The target is a phosphotyrosine protein phosphatase I domain-containing protein from an Acidobacteriota bacterium.

Target sequence: MKEILFLCQHGGAKSVIAASHFNRVAAERGLPFVATAAAAEDPYDTVPAPVADYLHREGTDVRELTPHHVAPEEIETAARIITIGCDLSGAHERWDDVPAASEDLEGSVVAIRRHVERLAEDLDGDR

Starting minibinder sequence: MKLTEKEKRYVRSMFFNLYLIALKQGHLELFKEMVRIIMKKQGKSPAFAEAAIRYVKEEAEKENA

This is the structural model for those sequences.
Amino acid sequence: MKEILFLCQHGGAKSVIAASHFNRVAAERGLPFVATAAAAEDPYDTVPAPVADYLHREGTDVRELTPHHVAPEEIETAARIITIGCDLSGAHERWDDVPAASEDLEGSVVAIRRHVERLAEDLDGDR
Amino acid sequence: MKLTEKEKRYVRSMFFNLYLIALKQGHLELFKEMVRIIMKKQGKSPAFAEAAIRYVKEEAEKENA
Repeated sequence: MKEILFLCQHGGAKSVIAASHFNRVAAERGLPFVATAAAAEDPYDTVPAPVADYLHREGTDVRELTPHHVAPEEIETAARIITIGCDLSGAHERWDDVPAASEDLEGSVVAIRRHVERLAEDLDGDR
Repeated sequence: MKLTEKEKRYVRSMFFNLYLIALKQGHLELFKEMVRIIMKKQGKSPAFAEAAIRYVKEEAEKENA
């Protein structure tokens, strides 16, 4: 089992959406990967309600999830580190074309889904 | 380990649909490892993760009855 680490600025929106969607795809396709989300900067206390409501409509309730600042061991153990609108030295990939979820949630979701689908196809070919 | 009612709701809401997808596609061992890693990142014990896996499976079995 290899770990995919999604980072966004506060760990409560884009990275949570990406991790949720990736894990659904991985379970569907049998990809030996698990995604988690973390904050590159100050974490939110909780997932913002608009994001949690969207994910609940997709079948995943994250209202009790606690965003956290990325830990050094998460960086060391991740097979892939993907930043979404934030910076981390040593990240493997950057998704800088994703709008802020607070400004354009639907656009953020569409962009993240496209990136996740491309990532999943790459990982499937790489098994 | 015994989950509280609040913990049962949390676990179900986080993992039930993912379990059903993994079960349908034949990827239950993958699902179990996802729960272990995700729960560890949320500060939960390994015993909690195993209890969560067991509870989600039991809930899915009840709905198939």

All structures here are models, and every effect on binding is an estimate drawn from them that no experiment has tested.

## Variant 1: L18K and I37A

The starting design is the first template, the best design so far. Introducing L18K and I37A is predicted to impair binding severely, and the template stays. In the template, Leu18 on binder helix 1 rests against target Ala27, and Ile37 on helix 2 meets target Glu3 and Val34. The variant cannot be placed reliably on the target. Either the added charge or the lost nonpolar bulk could be responsible.

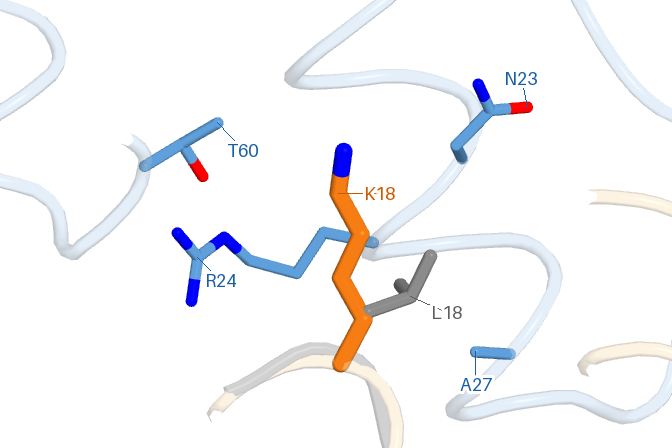
L18K laid onto the template's pose near target Asn23, Arg24 and Ala27, with the old side chain gray, the new one orange and target residues blue. These views use one predicted model apiece and draw its polar contacts as dashes; the text goes by what most predictions agree on, which may be fewer bonds.

## Variant 2: A22I

A22I comes out behind in the prediction and is dropped. Binder Ala22 only grazes target Ala27, whereas isoleucine makes full contact. Although binder Lys6 gains a salt bridge to target Glu64, the binder loses contacts with target Gly59 and Glu28 and a hydrogen bond to Gly30. The extra bulk may disturb how helix 1 sits.

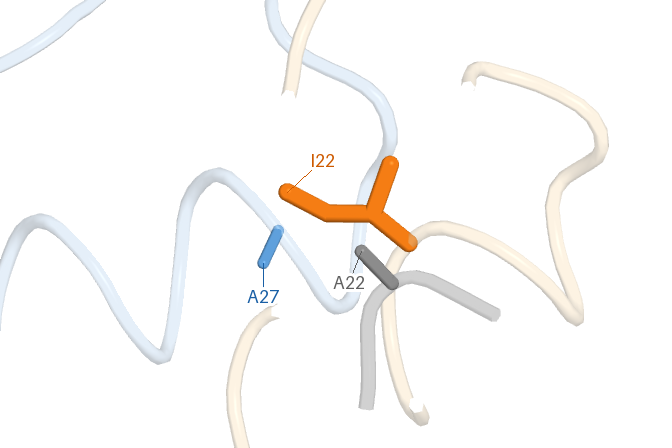
A22I beside target Ala27.

## Variant 3: Q25N and K41L

Together, Q25N and K41L are predicted to be neutral, so the template is unchanged. Binder Asn25 still reaches target Glu28. Leu41 touches target Thr36 but gives up the lysine's hydrogen bond to it, along with salt bridges to Glu3 and Glu74. Those polar bonds appear dispensable here, perhaps because exposed charges interact nearly as well with water.

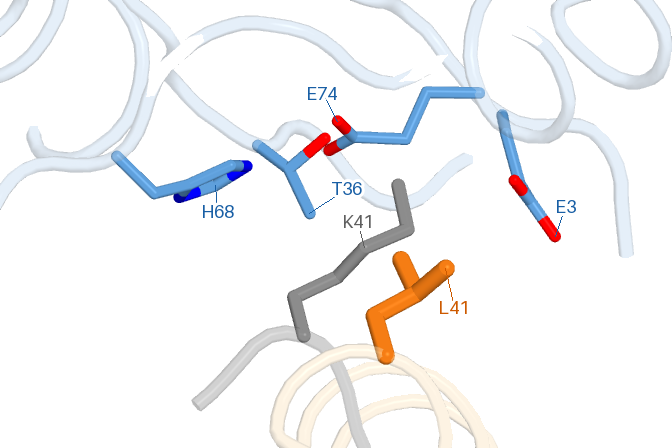
K41L among target Glu3, Thr36, His68 and Glu74.

## Variant 4: E33Q and K41R

The pairing of E33Q with K41R is predicted to improve binding and becomes the template. Binder Gln33 touches target Met1, as the glutamate did. Arg41 keeps the salt bridge to target Glu3, forms one with Glu73 instead of Glu74, and lies against Thr36 and Glu74 without the earlier hydrogen bond. Binder Lys40 also pairs with Glu73. Removing a negative charge and adding arginine's broad charged tip could each suit this acidic patch, but their effects cannot be separated.

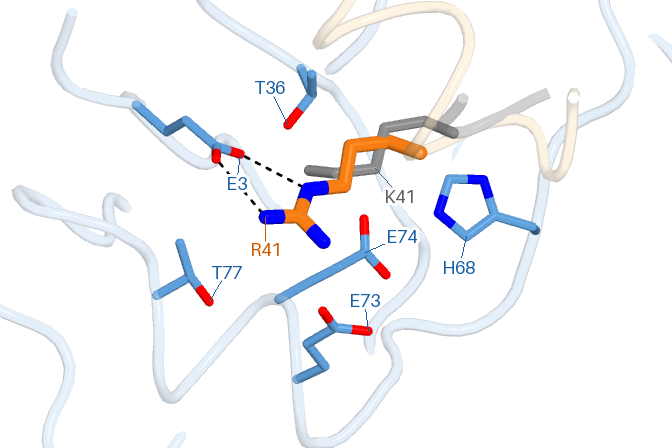
K41R with target Glu3, Thr36, Glu73 and Glu74.

## Variant 5: K6H and L18Q

K6H with L18Q is predicted to be deleterious, and neither is kept. Binder position 6 only brushes target Glu64 with either residue. Leu18, which in this template covers target Asn23 and Ala27, gives way to a glutamine that hydrogen-bonds to the Asn23 backbone. Binder His27, in the loop between helices 1 and 2, loses its contact with target Arg29 and its bond to Gly30. The contacts suggest L18Q as the cause, without isolating it.

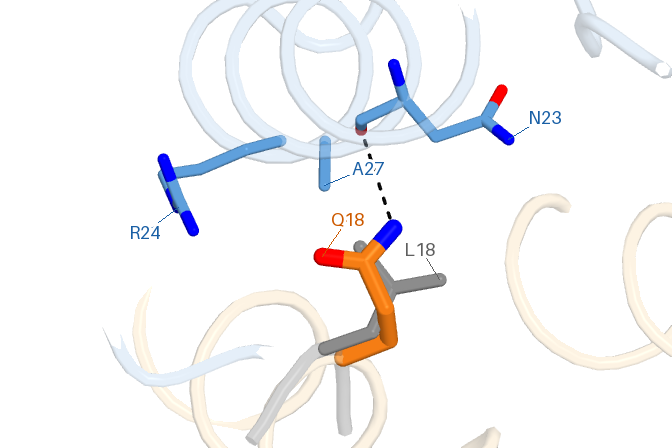
L18Q beside target Asn23, Arg24 and Ala27.

## Variant 6: L18K

On its own, L18K falls far behind in the prediction and is discarded. The binder shifts, and Lys18 meets target Val34 instead of Asn23 and Ala27. Helix 1 loses its backbone hydrogen bonds to target Asp61 and Gly59. Binder Arg9 gains a salt bridge to Asp61 but also approaches the like charge of target Arg63. Leucine's site probably tolerates charge poorly, so L18K could by itself account for variant 1.

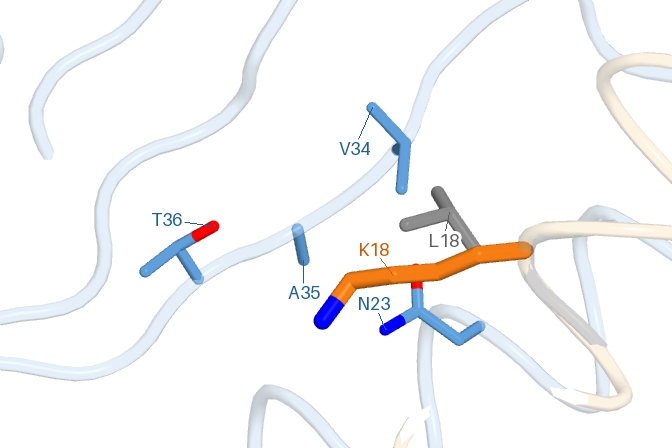
L18K with the old binder laid onto the new pose, near target Asn23, Val34 and Thr36.

## Variant 7: L18R

L18R is predicted to impair binding strongly, leaving the template in place. The arginine reaches the backbone of target Ser20 and hydrogen-bonds there, but leucine's contacts with Asn23 and Ala27 are gone. Binder His27 also loses its bond to the target's Ala27 backbone. A new hydrogen bond seems poor compensation for the lost nonpolar fit.

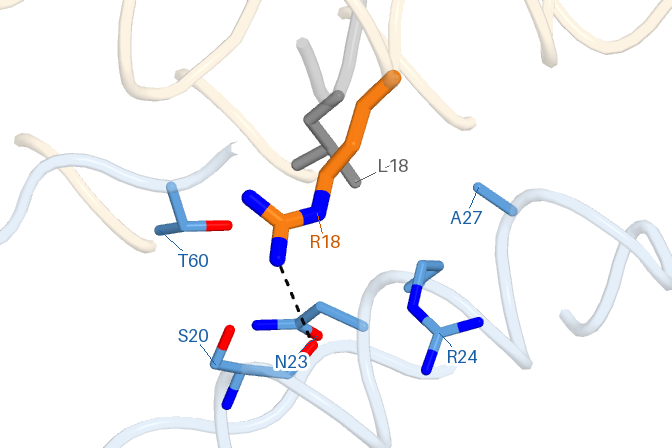
L18R near target Ser20, Asn23, Arg24 and Ala27.

## Variant 8: L18H

For L18H, the predicted effect is highly deleterious, and the template is retained. Histidine keeps contact with target Asn23 but not Ala27, and binder His27 loses its bonds to the target backbone at Ala27 and Gly30. Since histidine is usually uncharged, charge alone is unlikely to explain this position. Every replacement so far is more polar than leucine, which suggests that the methyl group of Ala27 favors a hydrocarbon partner.

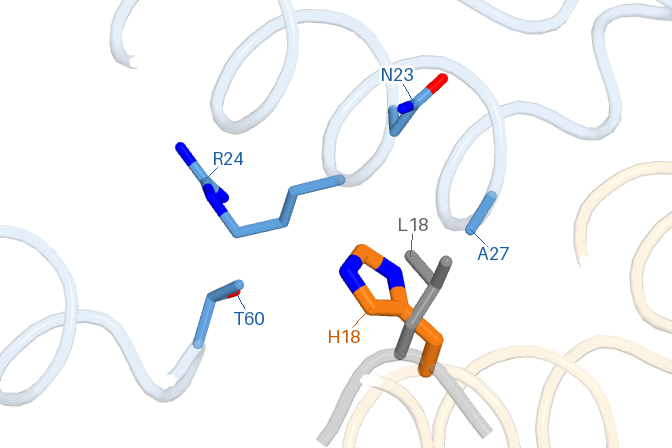
L18H beside target Asn23, Arg24 and Ala27.

## Variant 9: L30I and I37V

The combination of L30I and I37V comes out ahead in the prediction, and both are carried forward. On binder helix 2, Ile30 touches the same target residues as the leucine: Met1, Gly30 and Leu31. The smaller Val37 keeps target Glu3 and Val34 but no longer reaches Met1. Both positions stay nonpolar, and the contacts do not explain the gain.

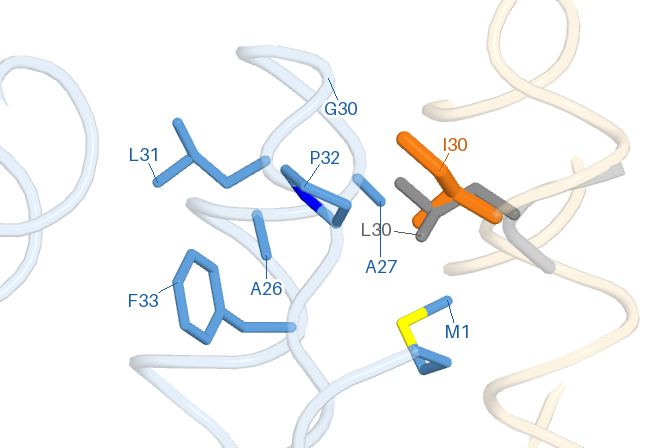
L30I near target Met1, Gly30, Leu31 and Pro32.

## Variant 10: I30N

I30N is predicted to impair binding sharply and is set aside. Asparagine retains only target Met1, losing Gly30 and Leu31, while nearby binder His27 loses its hydrogen bond to target Ala27. This stretch of the target is largely nonpolar, and an amide probably gains too little there to repay shedding its water.

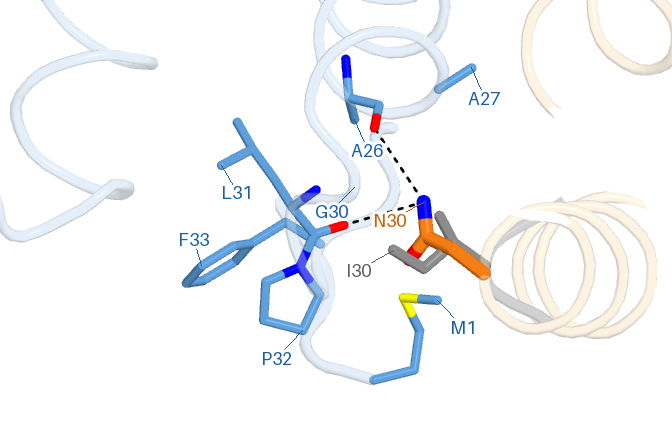
I30N near target Met1, Ala27, Gly30 and Leu31.

## Variant 11: N17L and V37S

With N17L and V37S, the variant lands far behind in the prediction, so the template stands. Binder Asn17 had rested against target Gly59, and Val37 against target Glu3 and Val34. No dependable binding arrangement emerges to show what replaces these contacts. Leucine may be ill suited to the loop backbone at Gly59, or serine too small and polar to cover Val34.

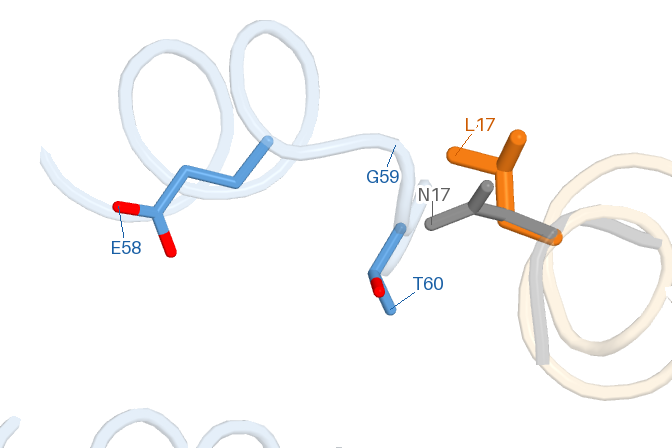
N17L laid onto the template's pose beside target Glu58, Gly59 and Thr60.

## Variant 12: A22W and Q25S

A22W plus Q25S is predicted to be deleterious and is not adopted. Binder Trp22 spreads over target Ala26, Ala27 and Gly30, while Ser25 loses the glutamine's contact with Glu28. Binder Lys6 gains a salt bridge to target Glu64, but helix 1 loses contacts with Asp61 and Gly59, and Leu18 leaves Ala27. As with A22I, bulk at position 22 may add local contact at the expense of the wider fit, though Q25S could also contribute.

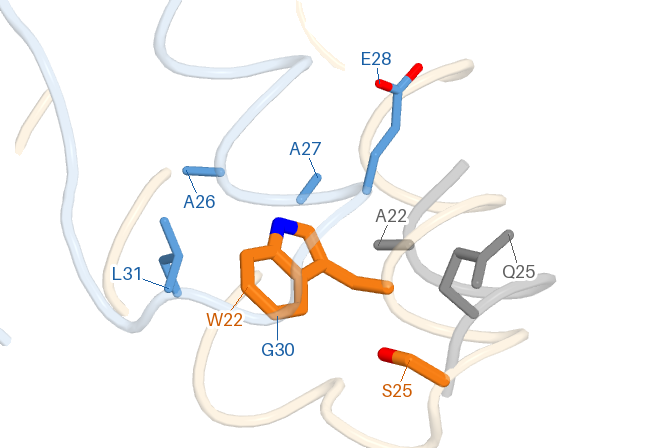
A22W and Q25S along target Ala26, Ala27, Glu28 and Gly30.

## Variant 13: S13G

The single mutation S13G is predicted to be beneficial and joins the template. Binder Gly13 gives up serine's additional contact with target Asp61 but preserves the hydrogen bond between their backbones. Elsewhere, binder Gln42 gains a hydrogen bond to target His68. Glycine usually costs a helix some stability, but here the absence of a side chain may let helix 1 settle more comfortably against the target loop.

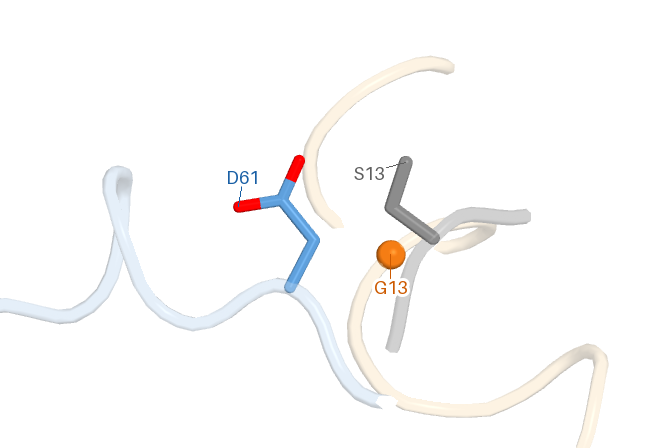
S13G beside target Asp61.

## Variant 14: Q25K and E58D

Q25K and E58D together leave predicted binding about the same, and neither is retained. Binder Lys25 touches target Glu28 as glutamine did, with no salt bridge despite the opposite charges. Binder position 58, on helix 3, has no consistent target contact with either residue. Placing complementary charges side by side does not guarantee a predicted gain.

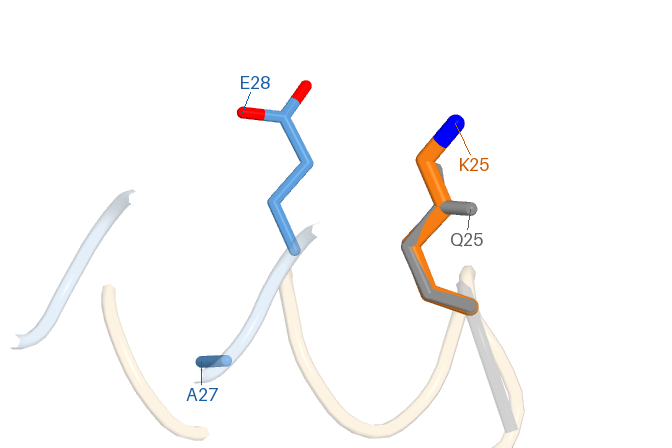
Q25K near target Ala27 and Glu28.

## Variant 15: G13K and M14K

Combining G13K with M14K is predicted to impair binding greatly, and the template is kept. Binder Lys13 preserves the backbone bond to target Asp61 and leans against that residue, without a salt bridge. Met14 skims target Thr60, Asp61, Val62 and Leu65, and Lys14 skims all but Thr60. Binder Leu18 loses target Asn23, and Gln42 loses Leu65 and His68. Crowding at position 13 or a charge beside nonpolar Val62 and Leu65 might be responsible.

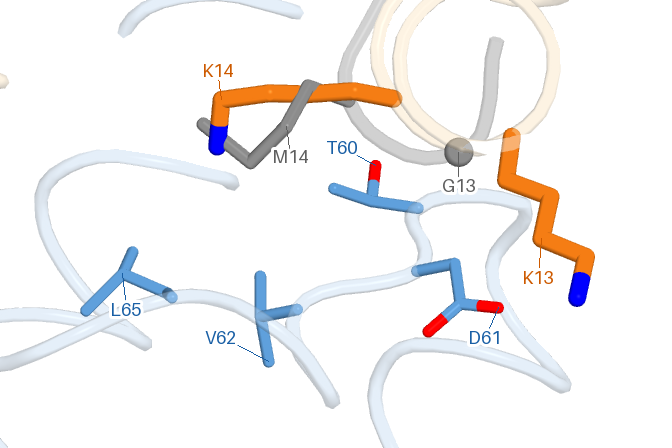
G13K and M14K along target Thr60, Asp61, Val62 and Leu65.

## Variant 16: Q33E and V37I

Q33E and V37I, which restore two starting residues, are jointly predicted to be neutral, and the template does not change. Binder Glu33 still touches target Met1, and Ile37 adds Met1 to its contacts with Glu3 and Val34. This hints that K41R and L30I mattered more than their partners in variants 4 and 9, although the two reversions could also offset each other.

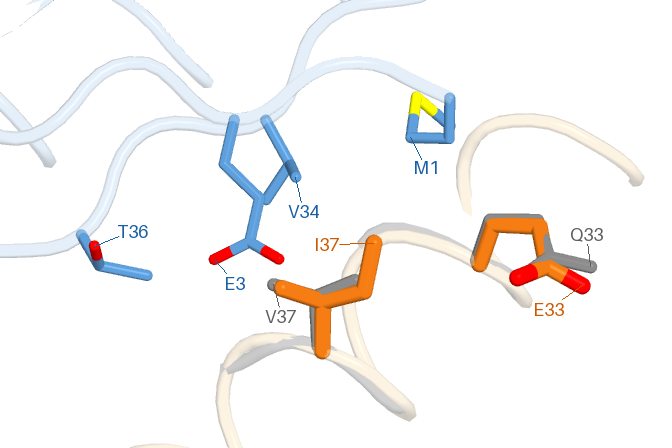
Q33E and V37I near target Met1, Glu3 and Val34.

## Variant 17: Q33N and I38R

The prediction puts Q33N with I38R far behind, so both are dropped. In the template, binder Gln33 touches target Met1 and Ile38 lies against target Val34. The variant has no trustworthy modeled placement. A long, charged arginine against a valine is the likelier problem chemically, but the shorter residue at position 33 cannot be excluded.

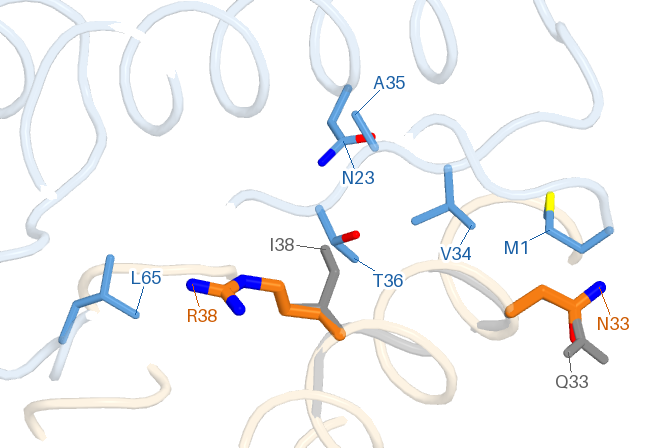
I38R and Q33N laid onto the template's pose near target Met1, Val34, Thr36 and Leu65.

## What the target favors

The best design is variant 13, which carries S13G, L30I, E33Q, I37V and K41R. It comes out far ahead of the start in the prediction, with a confidently modeled interface.

Final sequence: MKLTEKEKRYVRGMFFNLYLIALKQGHLEIFKQMVRVIMKRQGKSPAFAEAAIRYVKEEAEKENA

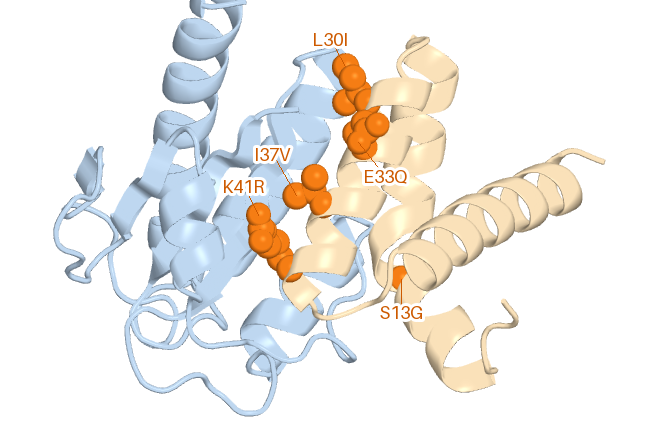
The final complex, with the target pale blue, the binder pale orange and side chains that differ from the start as orange spheres.

The predictions favor a nonpolar center. Binder Leu18, Ile21 and Met34 gather around target Ala27, Ile30 covers Met1 and Gly30, and Met34, Val37 and Ile38 cover Val34. Single mutations give the firmest support to leucine at position 18 and a hydrophobic residue at 30. Valine or isoleucine appears to serve at 37, while the case for Ile38 rests on a paired change.

Around this center, the models favor a close approach to the target backbone: glycine at binder position 13 against target Asp61, Asn17 beside Gly59, a small alanine at 22, and His27 bonding to Ala27 and Gly30. Arginine at binder position 41 suits the acidic patch around target Glu3 and Glu74, though a positive charge there does not appear essential. Position 25 accepts glutamine, asparagine or lysine.

The predictions argue against polar or charged residues at binder positions 18 and 30, and against bulk at 22. More tentatively, they disfavor lysines at 13 and 14, leucine at 17, alanine or serine at 37, and arginine at 38. Above all, they favor preserving the nonpolar fit and backbone hydrogen bonds over adding a contact that disrupts them.